The target is a bacteriocin immunity protein from Enterococcus, a type of protein that protects a bacterium from its own antimicrobial peptide. The site spans two helical stretches and the loop between them.

Target sequence: MSDLKWYAGGAERKKEAMKLIESLMAELPNEAHLEPLRKMLVSYHEELMKEQSAIPYILSRFNIEVSKVLLDHGITLSEKPAEQLKELSRLSNIRYGY

Starting antibody Fv: VH: QVQLQESGPGLVKPSETLSLTCTVSGFSISFQPWHWVRQAPGKGLEWLGVINNEVAAKYNTPFTSRLTISVDTSKNQFSLKLSSVTAADTAVYYCARQKDKYFAHWGQGTLVTVSS VL: EIVLTQSPDFQSVTPKEKVTITCRASQSIGSDLHWYQQKPDQSPKLLIKHASTLQSGIPSRFSGSGSGTDFTLTINSLEAEDAATYYCQQNLNMRVTFGQGTKLEIK

Structure prediction before any mutation:
């Protein structure tokens, strides 16, 4: 019973996550120093679309990797993109059956 | 306006852990780089490390075994823990907000003395 | 590690004189060098960002120049209030370093 609830939550998370990534990509300026972040967003958008792994696991990896990309490439975001990432991070909760 | 304020004990005994908190107001700490910098009395500025969100940190090489920087997004705070302190760790400790590649906002600094 | 070396370490200066402080990087950092002023018992204050861009609220007597490895902070007519320690800083790879500092005193 609880396992089916988990799958339904994943489908809703997929739709919201893809919308947020699309909005974030649209909000980012076309600047060369932002390319590592843009490439990562495109990669995760494609991974969500293919759904070869469970949505909660994809989103959990996204949160870790986006933070590392920002730090490793010295990317400092304005408030609006940072709020969009904060909303994305809220979708990354992993639930196992029960 | 963005404000940063350091808090924590001003006196720490040798071999113990120095623990400081930076409270940020006027700006969300999420997905932004936050730094700790210190200055021993009469000496120059020494960068300690940076954190972006909860899981991405870089530490200055001499401190990698003793330093932990962490974030509490619910309190809009980030913290420093420096273990196994000695008198050489006596310094004014600053938290700082990175904008672009520079430090636009600094806390007022808090002196921590390591003494028996 | 990118080492920043300032020169001089100390300078005693007469008001109204032109002051020049240099910062040399151990490898090219483009224009990503920033200058701070620190007065006793105060936090550092940003003066110049990106080698030559004056921070809002900083007097126009302060200027910066340079790129690559050699950078200069200039105070064109020293005021008494400019007595302070000055630091250069880089952050090319999210591993920040500061110069050792240059202390200016008024004669």
């Amino acid at each position: 019973m609880s396992d089916l609830k988990w799958y339904a939550g994943g489908a809703e998370r997929k739709k919201e996550a893809m919308k947020l990534i699309e909005s974030l990509m649209a909000e980012l300026p076309n600047e060369a120093h932002l390319e590592p972040l843009r490439k990562m967003l495109v990669s995760y958008h494609e991974e969500l679309m293919k759904e070869q792994s469970a949505i909660p696991y994809i989103l959990s990896r996204f949160n870790i990797e986006v933070s590392k990309v920002l730090l490793d490439h010295g990317i400092t975001l304005s408030e609006k993109p940072a709020e969009q990432l904060k909303e994305l991070s809220r979708l990354s909760n992993i639930r196992y059956g029960y | 306006q963005v404000q940063l304020q350091e808090s924590g004990p001003g006196l720490v005994k040798p071999s113990e852990t120095l623990s400081l908190t930076c409270t940020v107001s006027g700006f969300s700490i999420s997905f932004q780089p936050w730094h700790w910098v210190r200055q021993a009395p009469g000496k120059g500025l020494e960068w300690l490390g940076v954190i972006n969100n909860e899981v991405a940190a870089k530490y200055n090489t001499p401190f990698t075994s003793r330093l932990t920087i962490s974030v509490d997004t619910s309190k809009n705070q980030f913290s420093l823990k420096l273990s196994s302190v000695t008198a050489a760790d006596t310094a004014v400790y600053y938290c700082a907000r990175q904008k672009d590649k520079y430090f636009a906002h600094w806390g007022q600094g808090t002196l921590v003395t390591v003494s028996s | 590690e990118i080492v920043l070396t300032q020169s001089p370490d100390f300078q005693s200066v007469t008001p109204k004189e032109k002051v020049t402080i240099t910062c040399r990087a151990s490898q090219s950092i483009g224009s990503d060098l920033h200058w701070y002023q620190q007065k006793p018992d105060q936090s550092p204050k940003l003066l110049i960002k990106h080698a030559s861009t004056l921070q809002s609220g900083i007097p126009s007597r302060f200027s910066g120049s340079g790129s690559g490895t050699d950078f200069t902070l200039t105070i064109n007519s020293l005021e008494a209030e400019d007595a302070a320690t000055y630091y250069c800083q880089q952050n090319l790879n999210m591993r920040v370093t500061f110069g050792q500092g240059t202390k200016l005193e008024i004669k």

Binder residues carry H: or L: for the heavy or light chain and are numbered sequentially along each; target residues have no prefix. One helix presents Val66, Ser67, Leu70 and Leu71, the loop runs from Gly74 to Ser78, and the next helix presents Leu85, Lys86 and Ser89. All structures and binding effects here are computed, and none is measured. Each step tests a swap on the incumbent, the best design so far.

## Step 1: H:Gln32Tyr

H:Gln32, in CDR-H1, hydrogen-bonds to the backbone of Leu77 in the target's loop. With tyrosine in its place, predicted affinity falls sharply, and the swap is dropped. The variant has no reliable pose, but a rigid ring probably cannot reproduce the bond made by glutamine's flexible side chain.

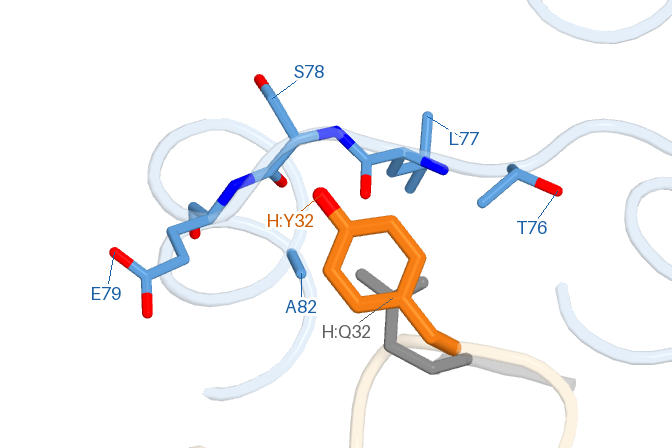
H:Gln32Tyr is overlaid on the earlier pose, with the old side chain gray, the new one orange, and target residues including Thr76, Leu77 and Glu79 blue. The close-ups each come from a single predicted structure, whose polar contacts are dashed; the text counts only contacts that most of the models share.

## Step 2: H:Phe31His

Histidine replaces the neighboring H:Phe31, which lies against Val66, Leu70, Leu85, Lys86 and Ser89, bridging both helices. The variant scores below the incumbent, so phenylalanine stays. Its placement is too uncertain to assign contacts. A smaller, more polar ring plausibly suits this largely hydrophobic patch less well.

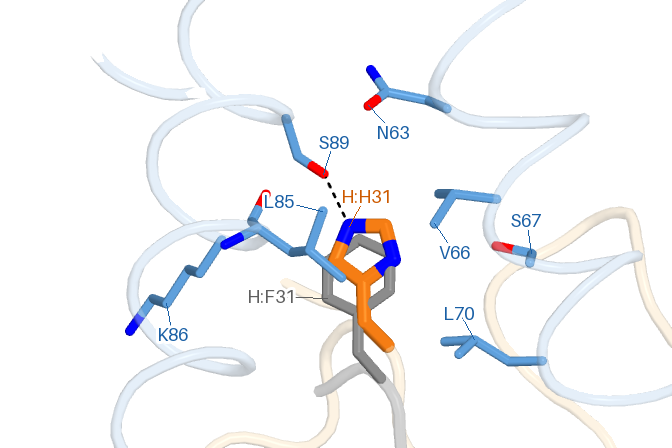
H:Phe31His is shown with target residues including Val66, Leu70, Leu85 and Lys86.

## Step 3: H:Ala56Met

In CDR-H2, H:Ala56 rests on Ser67, Lys68 and Leu71. Lengthening it to methionine is computed to be strongly unfavorable, and alanine is retained. No dependable pose emerges. Alanine may sit so close to the helix that a long side chain has nowhere to go.

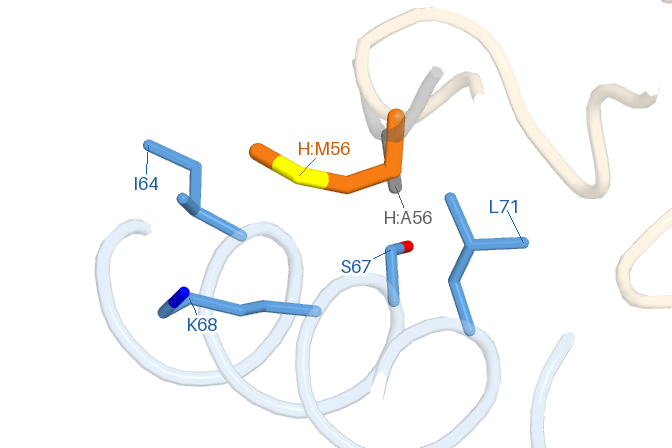
H:Ala56Met is shown beside Ile64, Ser67, Lys68 and Leu71.

## Step 4: H:Asn52Leu

H:Asn52, also in CDR-H2, touches Leu71 and is exchanged for leucine, of similar size. The modelled interaction gets much stronger, and this variant becomes the incumbent. H:Leu52 lies against Ser67 and Leu70 instead of Leu71. The likely benefit is that a hydrocarbon side chain meets this leucine-bearing helix face without the cost of stripping water from an amide.

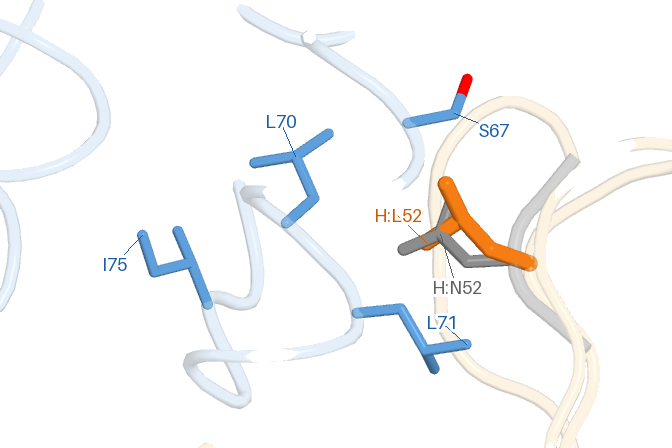
H:Asn52Leu is shown with Ser67, Leu70, Leu71 and Ile75.

## Step 5: H:Leu52Val

The new H:Leu52, against Ser67 and Leu70, is shortened to valine. Predicted affinity rises, and valine is carried forward. It keeps those partners and adds Leu71. Nearby, H:Phe31 gains packing with Val66, H:Gln32 with Leu77 and H:Ala56 with Lys68, while a salt bridge that H:Lys58 makes to Asp72 in the leucine design disappears. The compact side chain seems to let both loops settle more snugly.

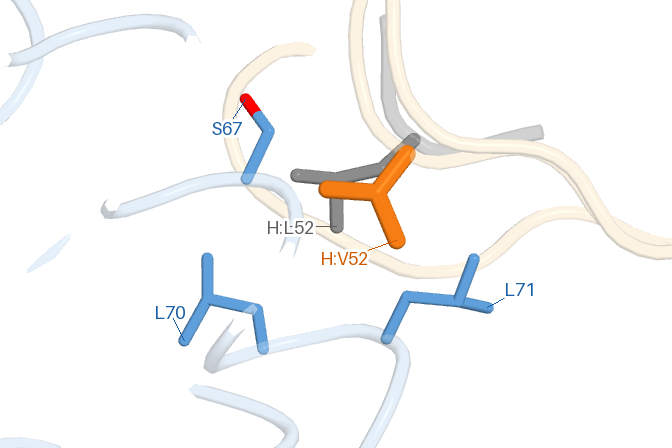
H:Leu52Val is shown against Ser67, Leu70 and Leu71.

## Step 6: H:Asp100Ser

H:Asp100, in CDR-H3, hydrogen-bonds through its backbone to Thr76. Serine leaves predicted affinity about level, and the incumbent stands. The same bond persists, which suggests that the main chain matters here more than the negative charge.

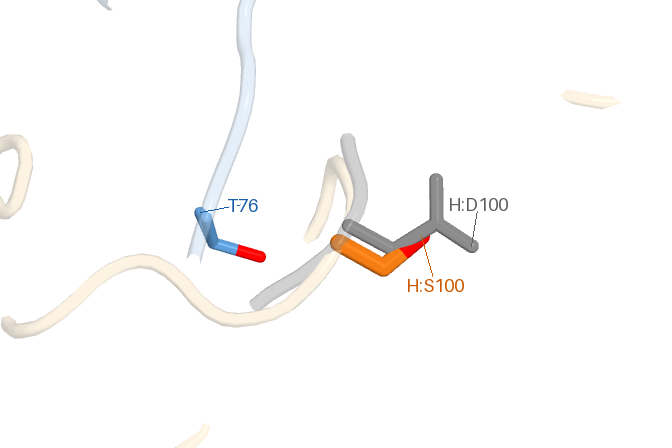
H:Asp100Ser is shown next to Thr76.

## Step 7: H:Lys99Tyr

Tyrosine replaces H:Lys99, a CDR-H3 residue that only grazes Thr76. The variant scores alongside the incumbent and is not adopted. Tyrosine makes equally marginal contact, so the position probably lies too far out for this change of chemistry to register.

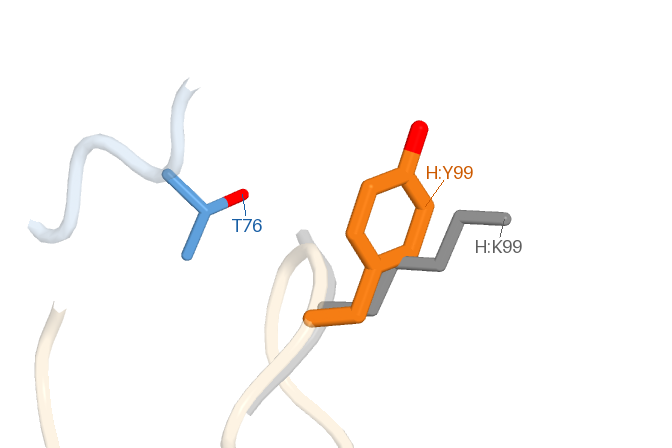
H:Lys99Tyr is shown near Thr76.

## Step 8: H:Phe31Tyr

This swap adds a hydroxyl to H:Phe31, the ring among Val66, Leu70, Leu85, Lys86 and Ser89. The modelled interaction is essentially unchanged, and phenylalanine remains. Tyrosine preserves the hydrophobic packing and hydrogen-bonds to Asn63 and Ser89. Those bonds may only repay the cost of taking the hydroxyl out of water.

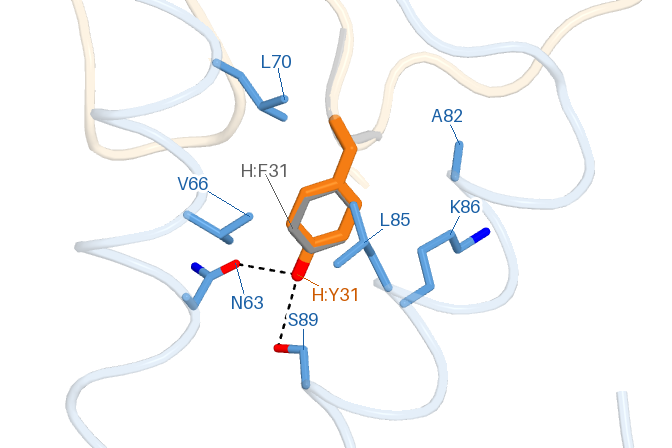
H:Phe31Tyr is shown with target residues including Asn63, Val66, Leu85 and Ser89.

## Step 9: H:Ala56Tyr

H:Ala56, against Ser67, Lys68 and Leu71, now becomes tyrosine. Predicted affinity is far lower, and the swap is discarded. Tyrosine keeps those partners and also touches and hydrogen-bonds to Asp72, which gains a salt bridge with H:Lys58 and contact with L:Met94. However, H:Val52 loses Leu70, and H:Gln32 loses its packing with Leu77. Taken with methionine, this suggests that bulk here disturbs the seating of the binder, at a cost the added contacts do not cover.

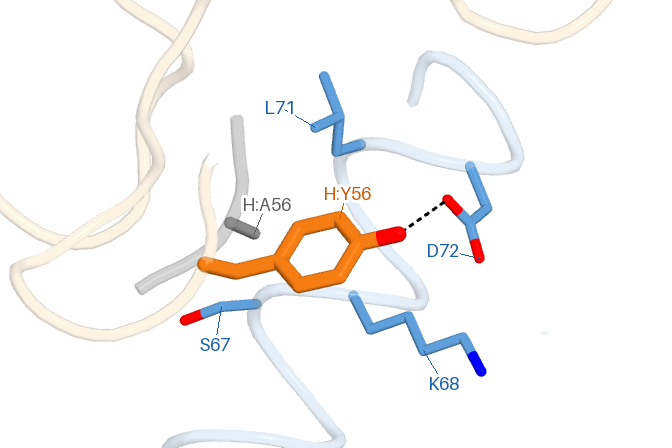
H:Ala56Tyr is shown beside Ser67, Lys68, Leu71 and Asp72.

## Step 10: H:Lys58Glu

Glutamate reverses the charge of H:Lys58, a CDR-H2 residue lying on Leu71. The modelled interaction gets weaker, so lysine is kept. Glutamate still touches Leu71, and the contacts alone do not explain the loss. Repulsion from nearby Asp72 is a reasonable guess.

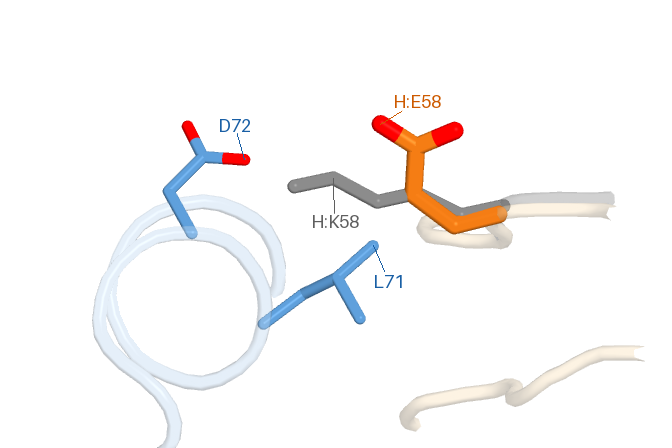
H:Lys58Glu is shown with Leu71 and Asp72.

## Step 11: H:Gln98Leu

H:Gln98, in CDR-H3, leans on Thr76. The leucine variant scores below the incumbent and is set aside. Leucine hardly reaches Thr76, and packing is lost between H:Gln32 and Leu77 and between H:Val52 and Leu70. Glutamine's reach and polar tip may suit the threonine better and help position the neighboring loops.

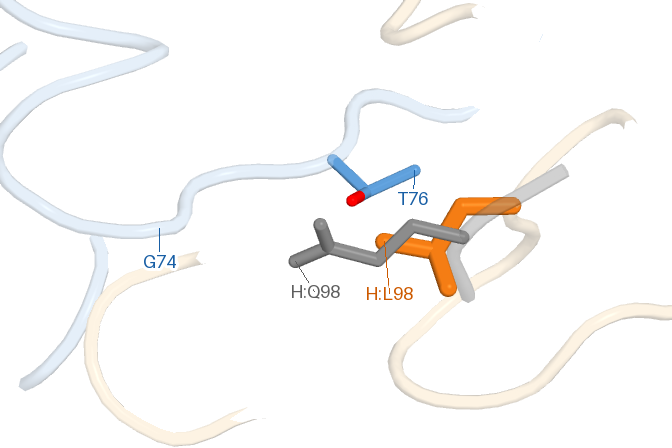
H:Gln98Leu is shown near Gly74 and Thr76.

## Step 12: H:Ser28Gly

Glycine removes the side chain of H:Ser28, which brushes Lys86 from CDR-H1. The swap is computed to be roughly neutral, and serine stays. Glycine has no persistent contact with the target, so serine's light touch apparently contributes little in this design.

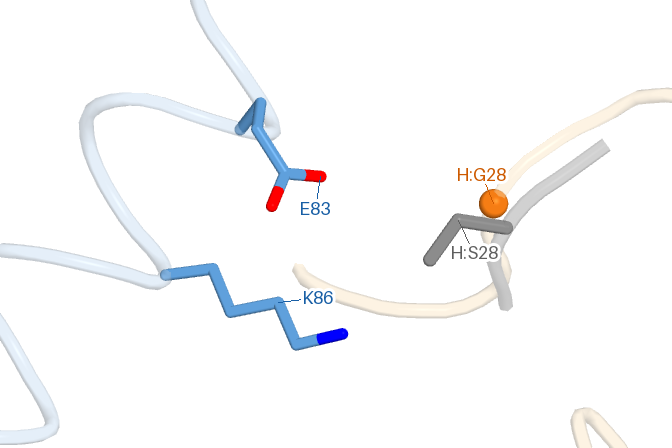
H:Ser28Gly is shown with Glu83 and Lys86.

## Step 13: H:Pro33Arg

H:Pro33, in CDR-H1, sits against Thr76 and is changed to arginine. Predicted affinity falls steeply, leaving the incumbent in place. The variant cannot be placed with confidence. A long, charged side chain is probably hard to accommodate between the target's loop and Leu70.

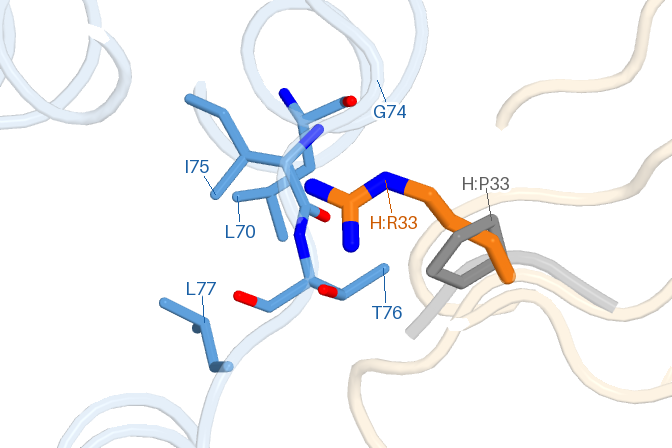
H:Pro33Arg is overlaid on the earlier pose, with Leu70 and Gly74 through Leu77.

## Step 14: H:Lys101Asn

H:Lys101, in CDR-H3, skims His73 and Gly74. Asparagine is computed to be unfavorable and is not kept. It makes no lasting target contact. So faint a lost contact hardly explains the result, though lysine's length or positive charge may help near the end of the helix.

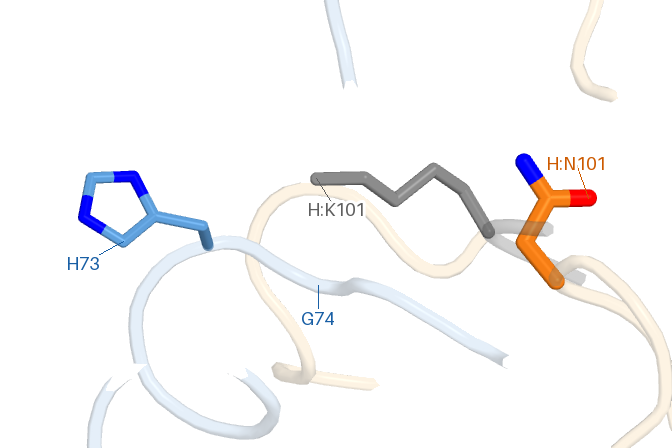
H:Lys101Asn is shown near His73 and Gly74.

## Step 15: H:Phe31Trp

Tryptophan enlarges the ring of H:Phe31, which contacts Val66, Leu70, Leu85, Lys86 and Ser89. Predicted affinity is lower, and phenylalanine again stays. Tryptophan retains those partners and reaches Phe62, Asn63 and Ser67, but H:Ser30 loses Lys86. The patch appears best matched to a six-membered ring, with a larger one touching more while fitting less well.

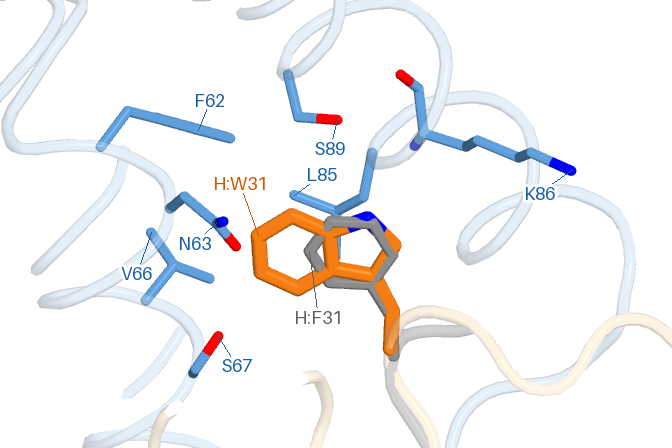
H:Phe31Trp is shown with target residues including Phe62, Asn63, Val66 and Lys86.

## Step 16: H:Pro33Leu

H:Pro33, resting on Thr76, now becomes leucine. The variant scores above the incumbent and replaces it. Leucine contacts Leu70 and Gly74 instead of Thr76. H:Lys101 gains a hydrogen bond to the His73 backbone, while H:Gln32 gives up packing with Leu77 but keeps its hydrogen bond. Leucine likely extends the hydrophobic cover over Leu70, a role for which charged arginine is poorly suited.

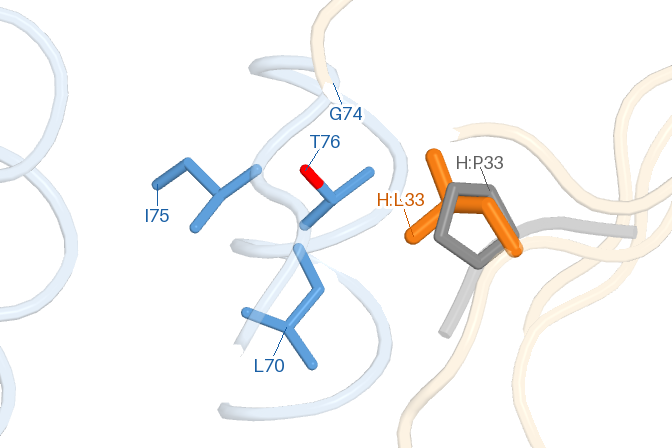
H:Pro33Leu is shown with Leu70, Gly74, Ile75 and Thr76.

## Step 17: H:Lys101Arg

Arginine replaces H:Lys101, now bonded to the His73 backbone. Predicted affinity holds about steady, and lysine is retained. Arginine makes the same bond, consistent with a position that accepts either long, positive side chain more readily than short, neutral asparagine.

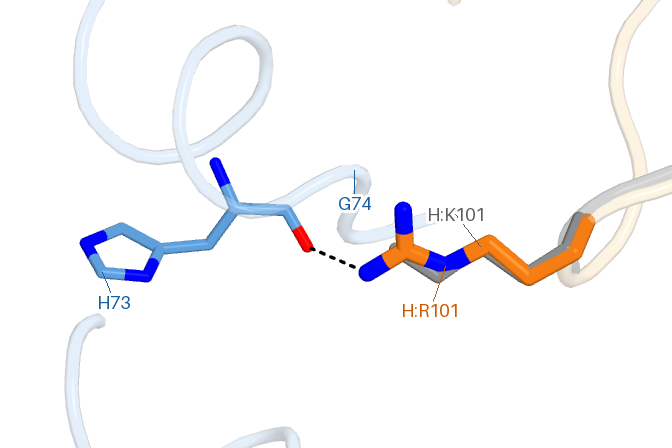
H:Lys101Arg is shown beside His73 and Gly74.

## Step 18: H:Glu54Asp

H:Glu54, in CDR-H2, has no stable target contact and is shortened to aspartate. The modelled interaction stays much the same, so the incumbent is unchanged. Aspartate also stays clear of the target, and H:Lys58 loses contact with Leu71 at no evident cost. Keeping the charge at a position off the interface probably changes little.

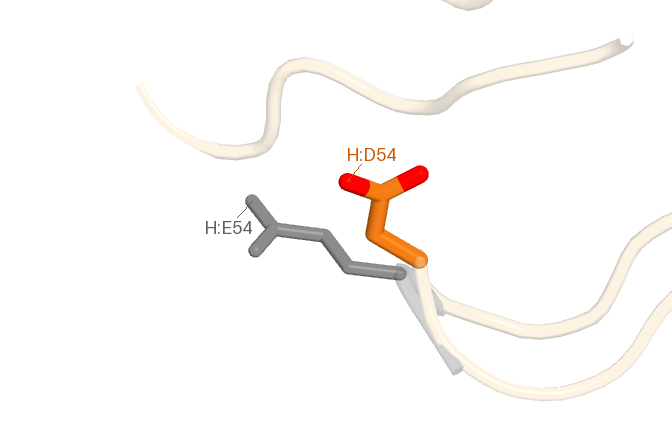
H:Glu54Asp is shown with no target residue close enough to draw.

## The resulting design

The best design is H:Pro33Leu + H:Asn52Val. Its predicted affinity is far higher than that of the start, and its interface is modelled with confidence.

Final sequence: VH: QVQLQESGPGLVKPSETLSLTCTVSGFSISFQLWHWVRQAPGKGLEWLGVIVNEVAAKYNTPFTSRLTISVDTSKNQFSLKLSSVTAADTAVYYCARQKDKYFAHWGQGTLVTVSS VL: EIVLTQSPDFQSVTPKEKVTITCRASQSIGSDLHWYQQKPDQSPKLLIKHASTLQSGIPSRFSGSGSGTDFTLTINSLEAEDAATYYCQQNLNMRVTFGQGTKLEIK

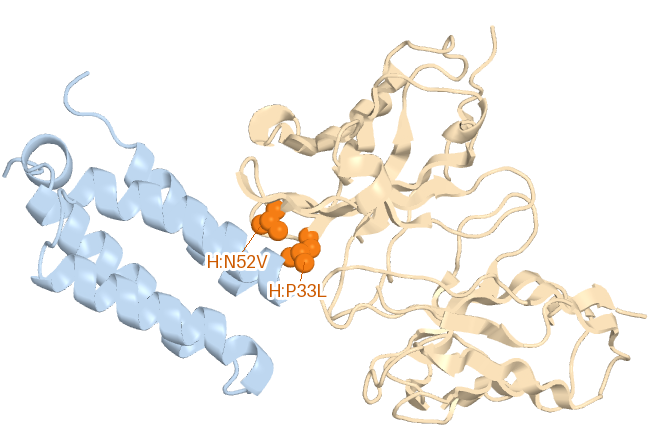
The whole complex is shown with the target pale blue, the binder pale orange, and the side chains of H:Pro33Leu + H:Asn52Val as orange spheres.

## What the target wants

The predictions favor well-fitted hydrophobic side chains around Leu70 and Leu71. At H:52, valine does better than leucine, and leucine much better than asparagine. At H:33, leucine is preferred to proline. H:31 bridges the helices best with phenylalanine or tyrosine, and H:56 is best left as small as alanine.

Around this core, the predictions favor keeping H:Gln32 on the Leu77 backbone, H:Gln98 against Thr76, lysine or arginine at H:101 near His73, and lysine over glutamate at H:58. H:28, H:54, H:99 and H:100 each tolerate the swap tried. H:Phe27, H:Ser30, H:Val50, H:Asn53, H:Val55 and L:Met94 also contact the target, but their preferences are untested.

The largest predicted penalties come from bulk at H:56, tyrosine at H:32 and arginine at H:33, and histidine or tryptophan at H:31 is also worth avoiding. Added contacts alone are a poor guide on this surface, where the predictions favor side chains whose size and polarity match the space available.